# Substitutions in a Minibinder Against a DUF1694 Protein

The target, a DUF1694 domain-containing protein from Fusobacteriota: MNHLDLFDEKEKKMKQLYSIQHQKKYYLDEYRERVIIALKIDQLVEDEVYLEIIEAMKSNHAKLLKLRRDVGLKYLKPYIKEAEKLEFRYELVDGLSYLGDIGLVVVSDKSLDNEDDELVVRDMDQDFLDAGLGYEFSKNQNKSICNECYLKIEDKLPSYLNKFKRLNIIDKLLGTKCPVCRDRKKLGGNE

The starting design, a 64-residue minibinder: MLSNLTRAKARRVFARARRIARRTGRGPGPSLEEALRIVDEYLSRGLPPYEAFRRALDEYLRAR

A model of the two together, with the target as the first chain:
Amino acid sequence: MNHLDLFDEKEKKMKQLYSIQHQKKYYLDEYRERVIIALKIDQLVEDEVYLEIIEAMKSNHAKLLKLRRDVGLKYLKPYIKEAEKLEFRYELVDGLSYLGDIGLVVVSDKSLDNEDDELVVRDMDQDFLDAGLGYEFSKNQNKSICNECYLKIEDKLPSYLNKFKRLNIIDKLLGTKCPVCRDRKKLGGNE
Amino acid sequence: MLSNLTRAKARRVFARARRIARRTGRGPGPSLEEALRIVDEYLSRGLPPYEAFRRALDEYLRAR
């Protein structure tokens, strides 16, 4: 093994350590390979109770439910009640030292082969990609879009329709353009 | 009968359950269409959507 190979190994190891530290701060102090599923804070405050979390607590190797205390007990209570029914251990954790917007994780007692898997129960970017609609839709959430783009979301991903508004008459008179159509051009329109 | 919104939600939930099963060492289980038929059966019996989904998921996971 030559000197250049040794330098390559050290640099590769440093990148791995940085990635591991970032993963733990992002996943409520859990290694990514130990996370079965996660919810973002903005999903926890929705009216929907995500059944995927309850089923994950029943899954093989599931050991612990971690919830970010600063989300608020009102929004955590449905998941806590289900954990108690299942006699499933849960912990409320303080969010001061965590990165990102993960508010809940279900933890495995063993490492999982989930390197390329999406762990957030509903990843808007991935859901739009899977539906064939692309990043130009998900990156423009909470914006007003043209009727054509709105109908595409209604057809393919109706559960996300409440994240978008339609351009109104005043917007059209002011010359406001659909950000989805604008960004589709910028991204090259690759089908 | 499932509405388009309820059907899309059910597909999302069952698809995630299948991915979790794969990662935790369980087989693929019944198809998503089979799972949706189970939800439809519970809805036709008058169960509220949340309870119909819960029962259908339990049956789906047990069939693995």

The target site combines hydrophobic residues (Ile36, Ile37, Leu51, Ala56) with acidic ones (Glu48, Glu52, Glu55) and a loop carrying Asn114 and Asp117. The binder lays its arginine-rich helix 1 across this surface, while helix 3 meets target Leu51, Glu55 and Lys58. All structures and outcomes here are computed rather than measured.

Each candidate carries substitutions in the parent sequence, the best binder so far, and replaces it only if it ranks higher.

## Helix 1 and the acidic surface

With R16S in place, the target is predicted to be engaged about as well as by the parent sequence, which is kept. Binder Arg16 lies against target Ile37, Glu52 and Val121 and hydrogen-bonds to the backbone of Glu118, Val120 and Val121. Serine retains only the Glu52 contact, but the binder shifts and its Ala17 meets target Glu55, perhaps compensating.

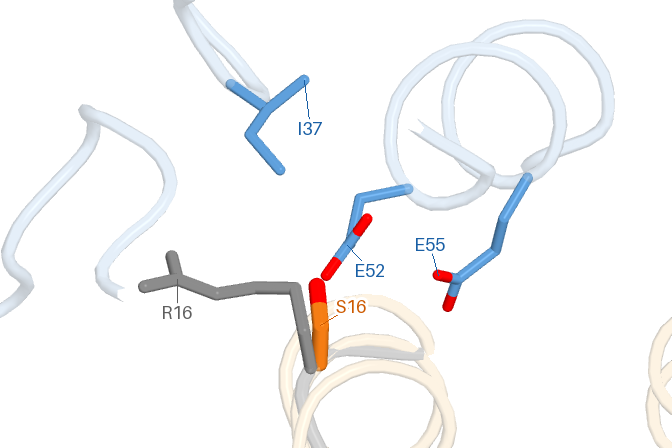
R16S near target Ile37, Glu52 and Glu55, with the old binder overlaid on the new pose (old side chain gray, new orange, target blue). In every panel, a dashed line is a polar contact in that particular model; only those that persist from model to model count as bonds in the text.

For R12Q, the modelled interface binds worse. Binder Arg12 forms salt bridges with target Glu48 and Glu52, which neutral glutamine cannot reproduce. That loss may explain why the candidate has no reliable placement.

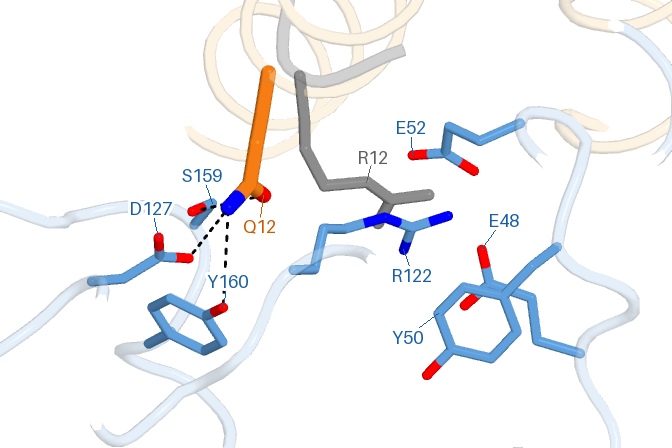
R12Q near target Glu48, Tyr50, Glu52 and Arg122.

The computed interface for R23V ranks below that of the parent sequence. Binder Arg23 pairs with target Asp117, touches Asn114 and hydrogen-bonds to the Ile36 backbone. Valine may be too short to reach them, though its pose is uncertain.

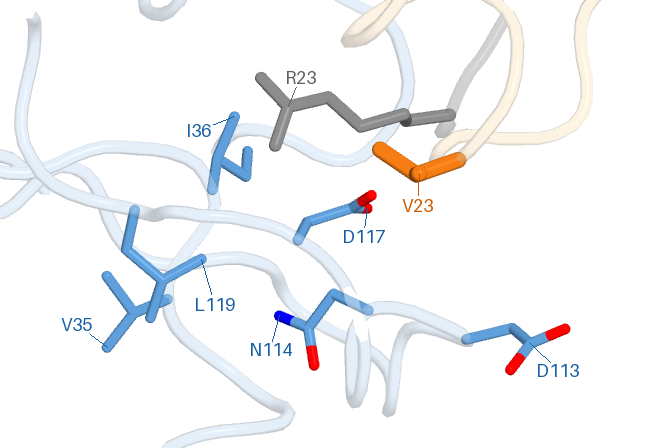
R23V near target Ile36, Asn114 and Asp117.

Against the target, I20Y is predicted to perform worse. Binder Ile20 nestles against target Ile36 and Ala56, a hydrophobic spot that a bulky tyrosine probably overfills. No dependable pose emerges.

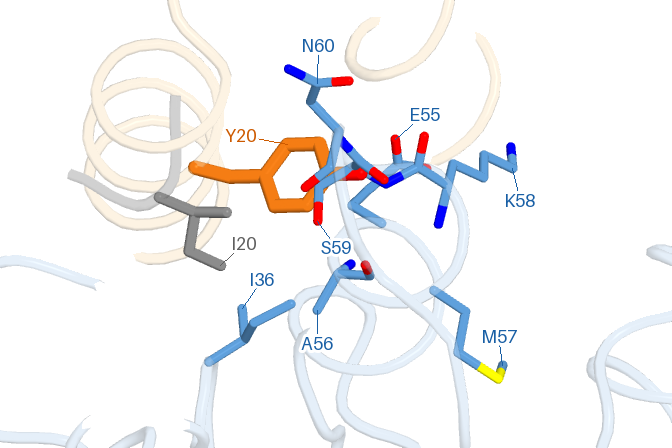
I20Y overlaid on the parent pose, near target Ile36 and Ala56.

The R16Q substitution compromises predicted affinity and leaves the docking unresolved. Glutamine may fail to reproduce arginine's hydrogen bonds to the target backbone, but serine loses them without penalty, so the contacts do not explain the difference.

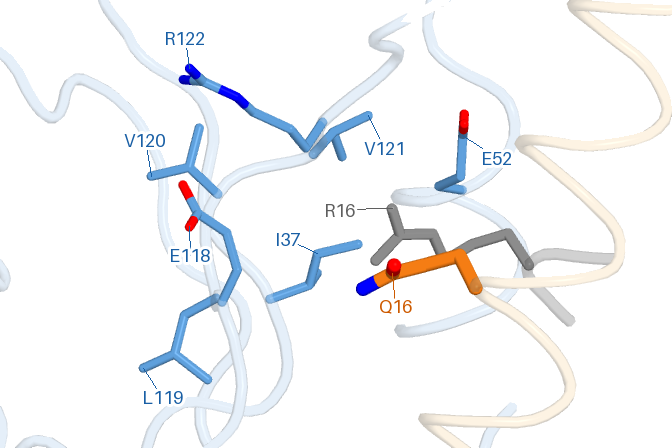
R16Q near target Ile37, Glu52, Glu118 and Val120.

With K9R in place, the target is engaged less well in the prediction. Binder Lys9 forms a salt bridge with target Glu48. Arginine preserves the charge, so its larger head group may be at fault, but there is no trustworthy structure to check.

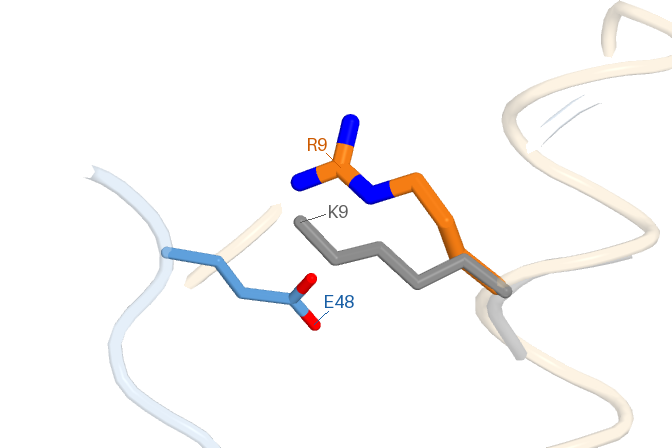
K9R overlaid on the parent pose, near target Glu48.

## The patch around target Leu51

For F53D, the interface is expected to bind worse, and the pose is undetermined. Phe53, on binder helix 3, covers target Leu51. Aspartate offers little hydrophobic surface and brings negative charge toward an acidic site, either of which could hurt.

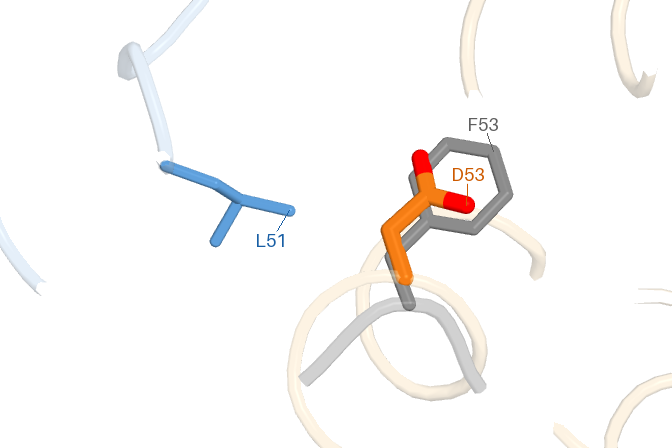
F53D overlaid on the parent pose, near target Leu51.

The computed interface for Y50R is poorer than that of the parent sequence. Binder Tyr50 also rests on target Leu51, and its ring plausibly suits leucine better than a flexible, charged arginine does. The candidate cannot be placed with confidence.

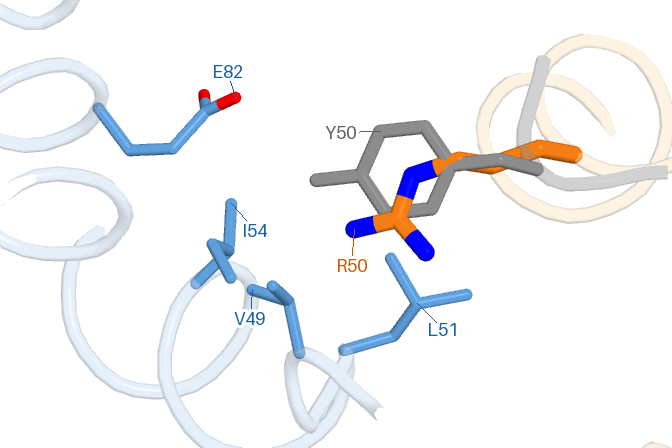
Y50R near target Val49, Leu51, Ile54 and Glu82.

The V13S candidate performs worse in the model, with no settled pose. From helix 1, binder Val13 touches target Leu51 and Glu52. Small, polar serine presumably gives up that nonpolar packing.

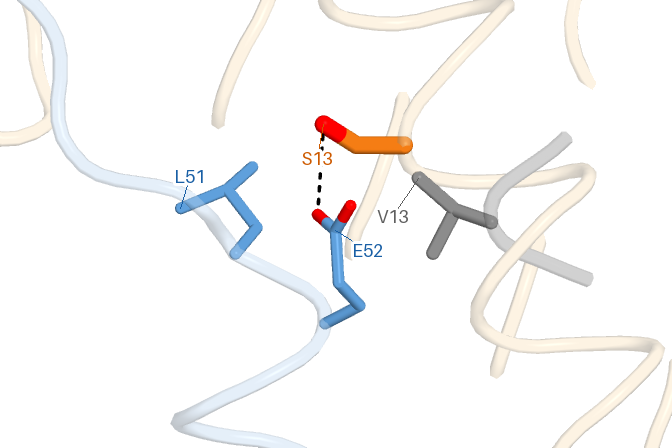
V13S near target Leu51 and Glu52.

## Helix 1 and the target loops

The L5N/R16Y pair lowers predicted affinity. In the parent sequence, Leu5 touches target Pro158 and Ser159, while Arg16 reaches the backbone around target Val120. Both substitutions change the chemistry considerably, but the new contacts are unknown and neither can be blamed alone.

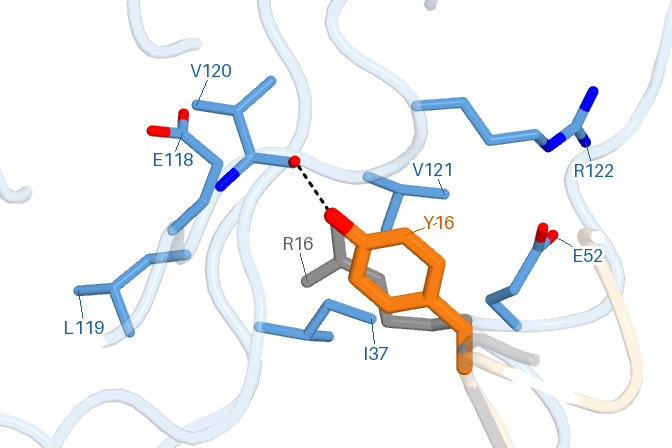
R16Y near target Ile37, Glu52, Val120 and Val121.

With R23L in place, the target is predicted to be engaged better, and this candidate becomes the parent sequence. Leucine gives up arginine's salt bridge and hydrogen bond but still lies against target Asn114 and Asp117, while binder Arg19 takes over the pairing with Asp117. Leucine reaches farther than valine and favors helices more, which may explain their different outcomes.

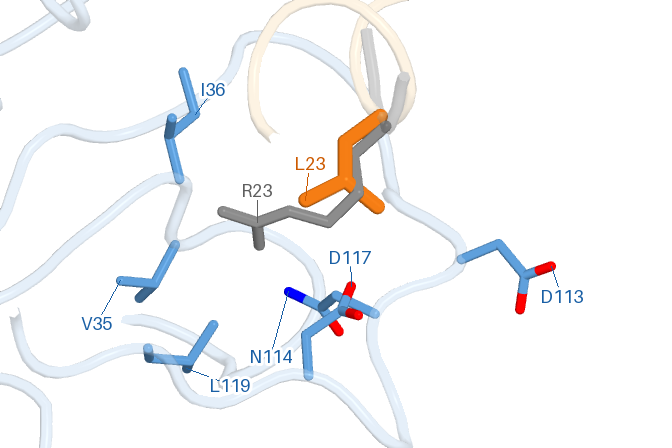
R23L near target Ile36, Asn114 and Asp117.

For R12A, the modelled interface binds far worse and has no reliable arrangement. Alanine can neither pair with target Glu48 and Glu52 nor match arginine's packing against target Tyr50. Together with R12Q, this suggests that binder position 12 needs a long, positive side chain.

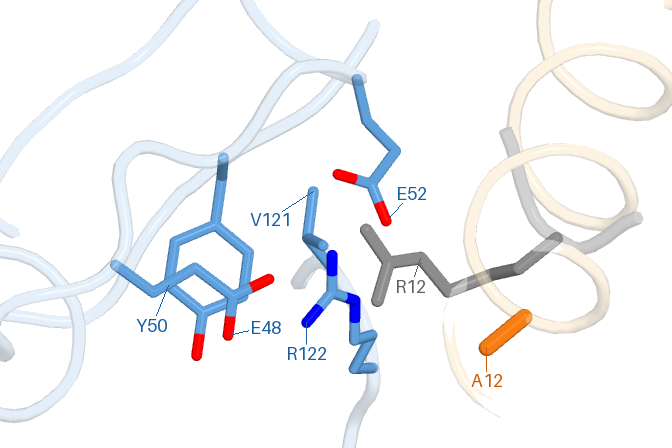
R12A near target Glu48, Tyr50 and Glu52.

The computed interface for L23E falls far below that of the parent sequence. Binder Leu23 sits against target Asp117, so glutamate would put like charges together. Repulsion is a reasonable inference, although the pose is unresolved.

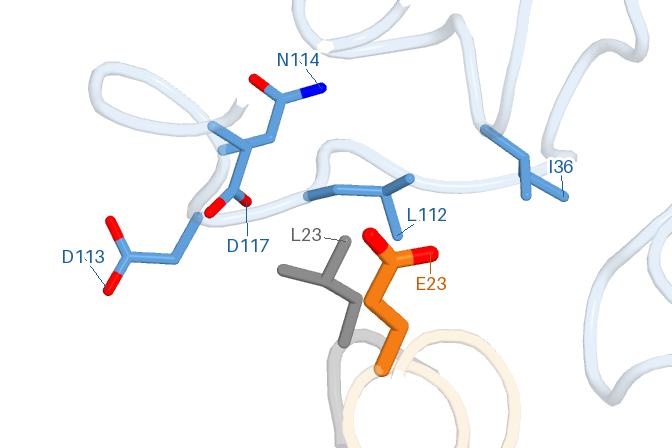
L23E overlaid on the parent pose, near target Asn114 and Asp117.

## The rim and the surface around target Glu55

Against the target, A63R is predicted to perform far better, and it joins R23L in the parent sequence. Neither alanine nor arginine at this helix 3 position makes a lasting target contact. Elsewhere, the binder's Ala17 backbone gains a hydrogen bond to target Glu55, its Tyr50 gains one to target Glu82, and its Arg54 meets target Leu51, while some helix 1 contacts lapse. The effect appears indirect, and its cause is unclear.

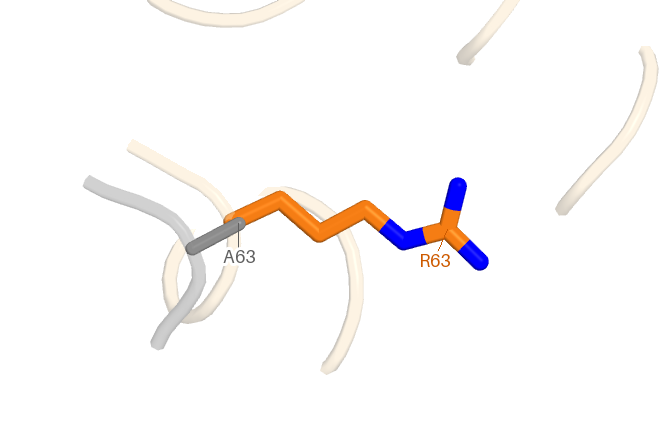
A63R, with no target residue close enough to draw.

The L5M/L23R pair severely compromises predicted affinity. Binder Met5 loses leucine's marginal contact with target Pro158 and Ser159. The restored Arg23 hydrogen-bonds to target Ile36 and Asn114 without recovering its Asp117 salt bridge. This fits the earlier preference for leucine, but either substitution could contribute.

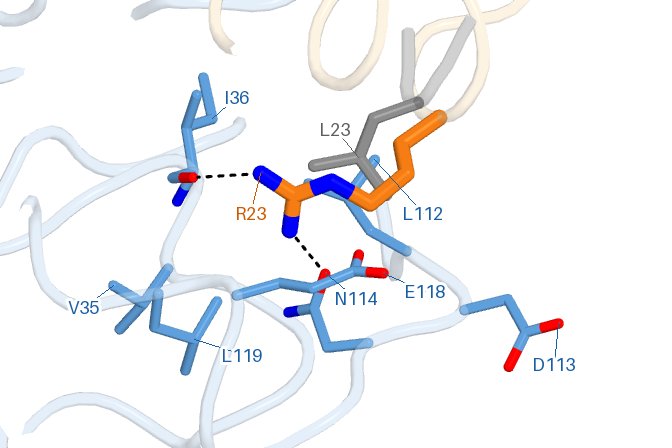
L23R near target Ile36, Asp113 and Asn114.

With R22Y/L57I in place, modelled engagement is far worse. Tyrosine removes the salt bridge from binder Arg22 to target Asp117. Binder Ile57 keeps leucine's contact with target Glu55 but trades Ile54 for Leu51, and binder Ala17 loses its hold on Glu55. The lost polar bonds may matter, but the two substitutions cannot be separated.

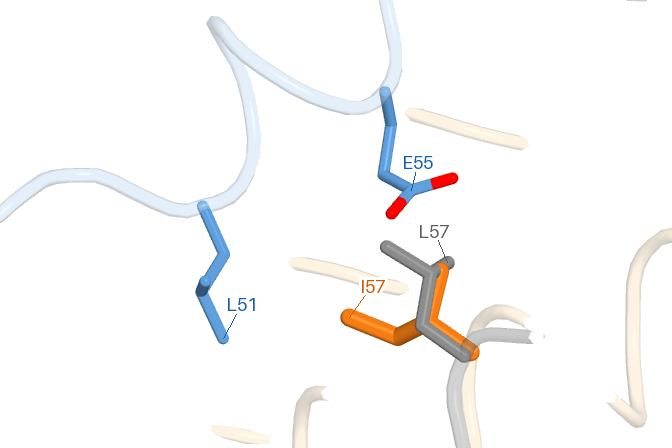
L57I near target Leu51 and Glu55, with the old binder overlaid on the new pose.

For A17V, the interface is expected to bind far worse. Valine still touches target Glu55, but the backbone hydrogen bond disappears, the binder shifts, and its Arg12 leaves target Tyr50. There seems to be little room for a branched side chain at this close approach.

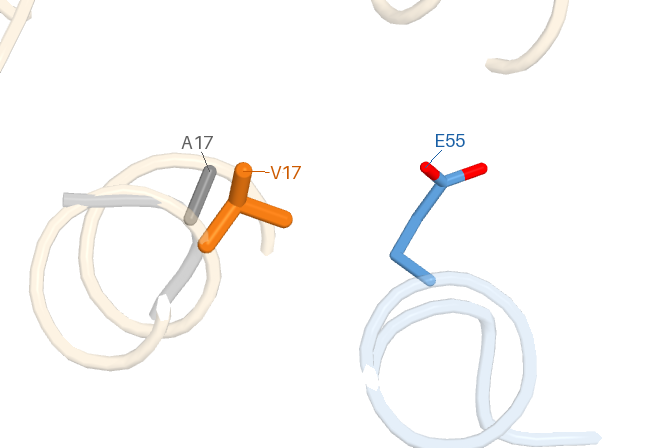
A17V near target Glu55, with the old binder overlaid on the new pose.

The computed interface for R26Q/F53K ranks above that of the parent sequence, and both substitutions are kept. In the binder loop, Gln26 preserves arginine's contact with target Asn60 and adds a hydrogen bond to its backbone. Binder Lys53 only grazes target Leu51, so phenylalanine's packing is dispensable in this setting, and lysine may suit the acidic surroundings better than aspartate. Neither substitution is tested alone, so the credit cannot be assigned.

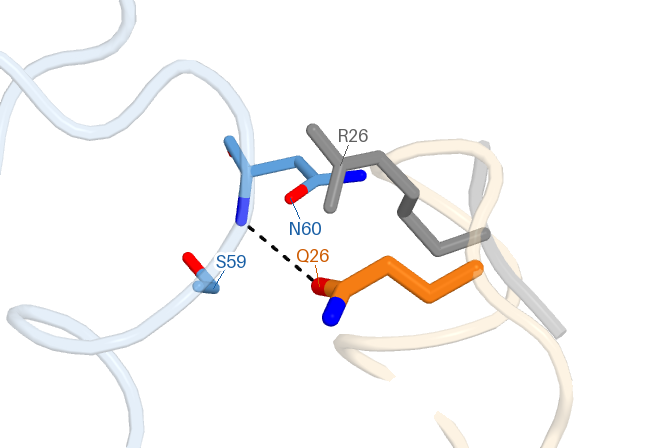
R26Q near target Ser59 and Asn60.

## The whole interface

The best design, R23L/R26Q/F53K/A63R, has a confidently predicted interface and ranks far above the start: MLSNLTRAKARRVFARARRIARLTGQGPGPSLEEALRIVDEYLSRGLPPYEAKRRALDEYLRRR

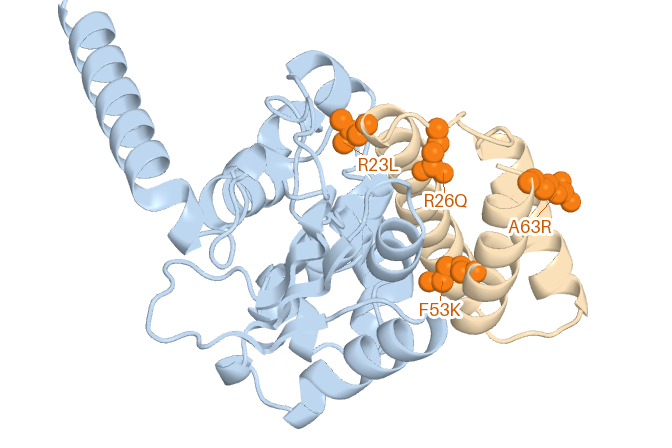
The final complex, with the target pale blue, the binder pale orange and the side chains that differ from the start as orange spheres.

The predictions favor a helix 1 that combines positive charge with closely fitted nonpolar side chains. Binder Arg12 pairs with target Glu52 and Asp123, and binder Arg22 with target Asp117. Binder Arg16 holds the target's loop backbone, although serine is tolerated in the starting design. For packing, the binder does best with Val13 against target Leu51, a small Ala17 beside Glu55, Ile20 against Ile36 and Ala56, and Leu23 against Asn114 and Asp117.

On helix 3, the favored design surrounds target Leu51 with Tyr50, Arg54 and Leu57. The predictions also favor binder Arg63, despite its lack of steady contact, and Gln26 together with Lys53. They disfavor acidic residues at binder positions 23 and 53, added bulk at 17 and 20, shorter neutral residues at 12, serine at 13, glutamine at 16, valine at 23, and arginine at 9 or 50.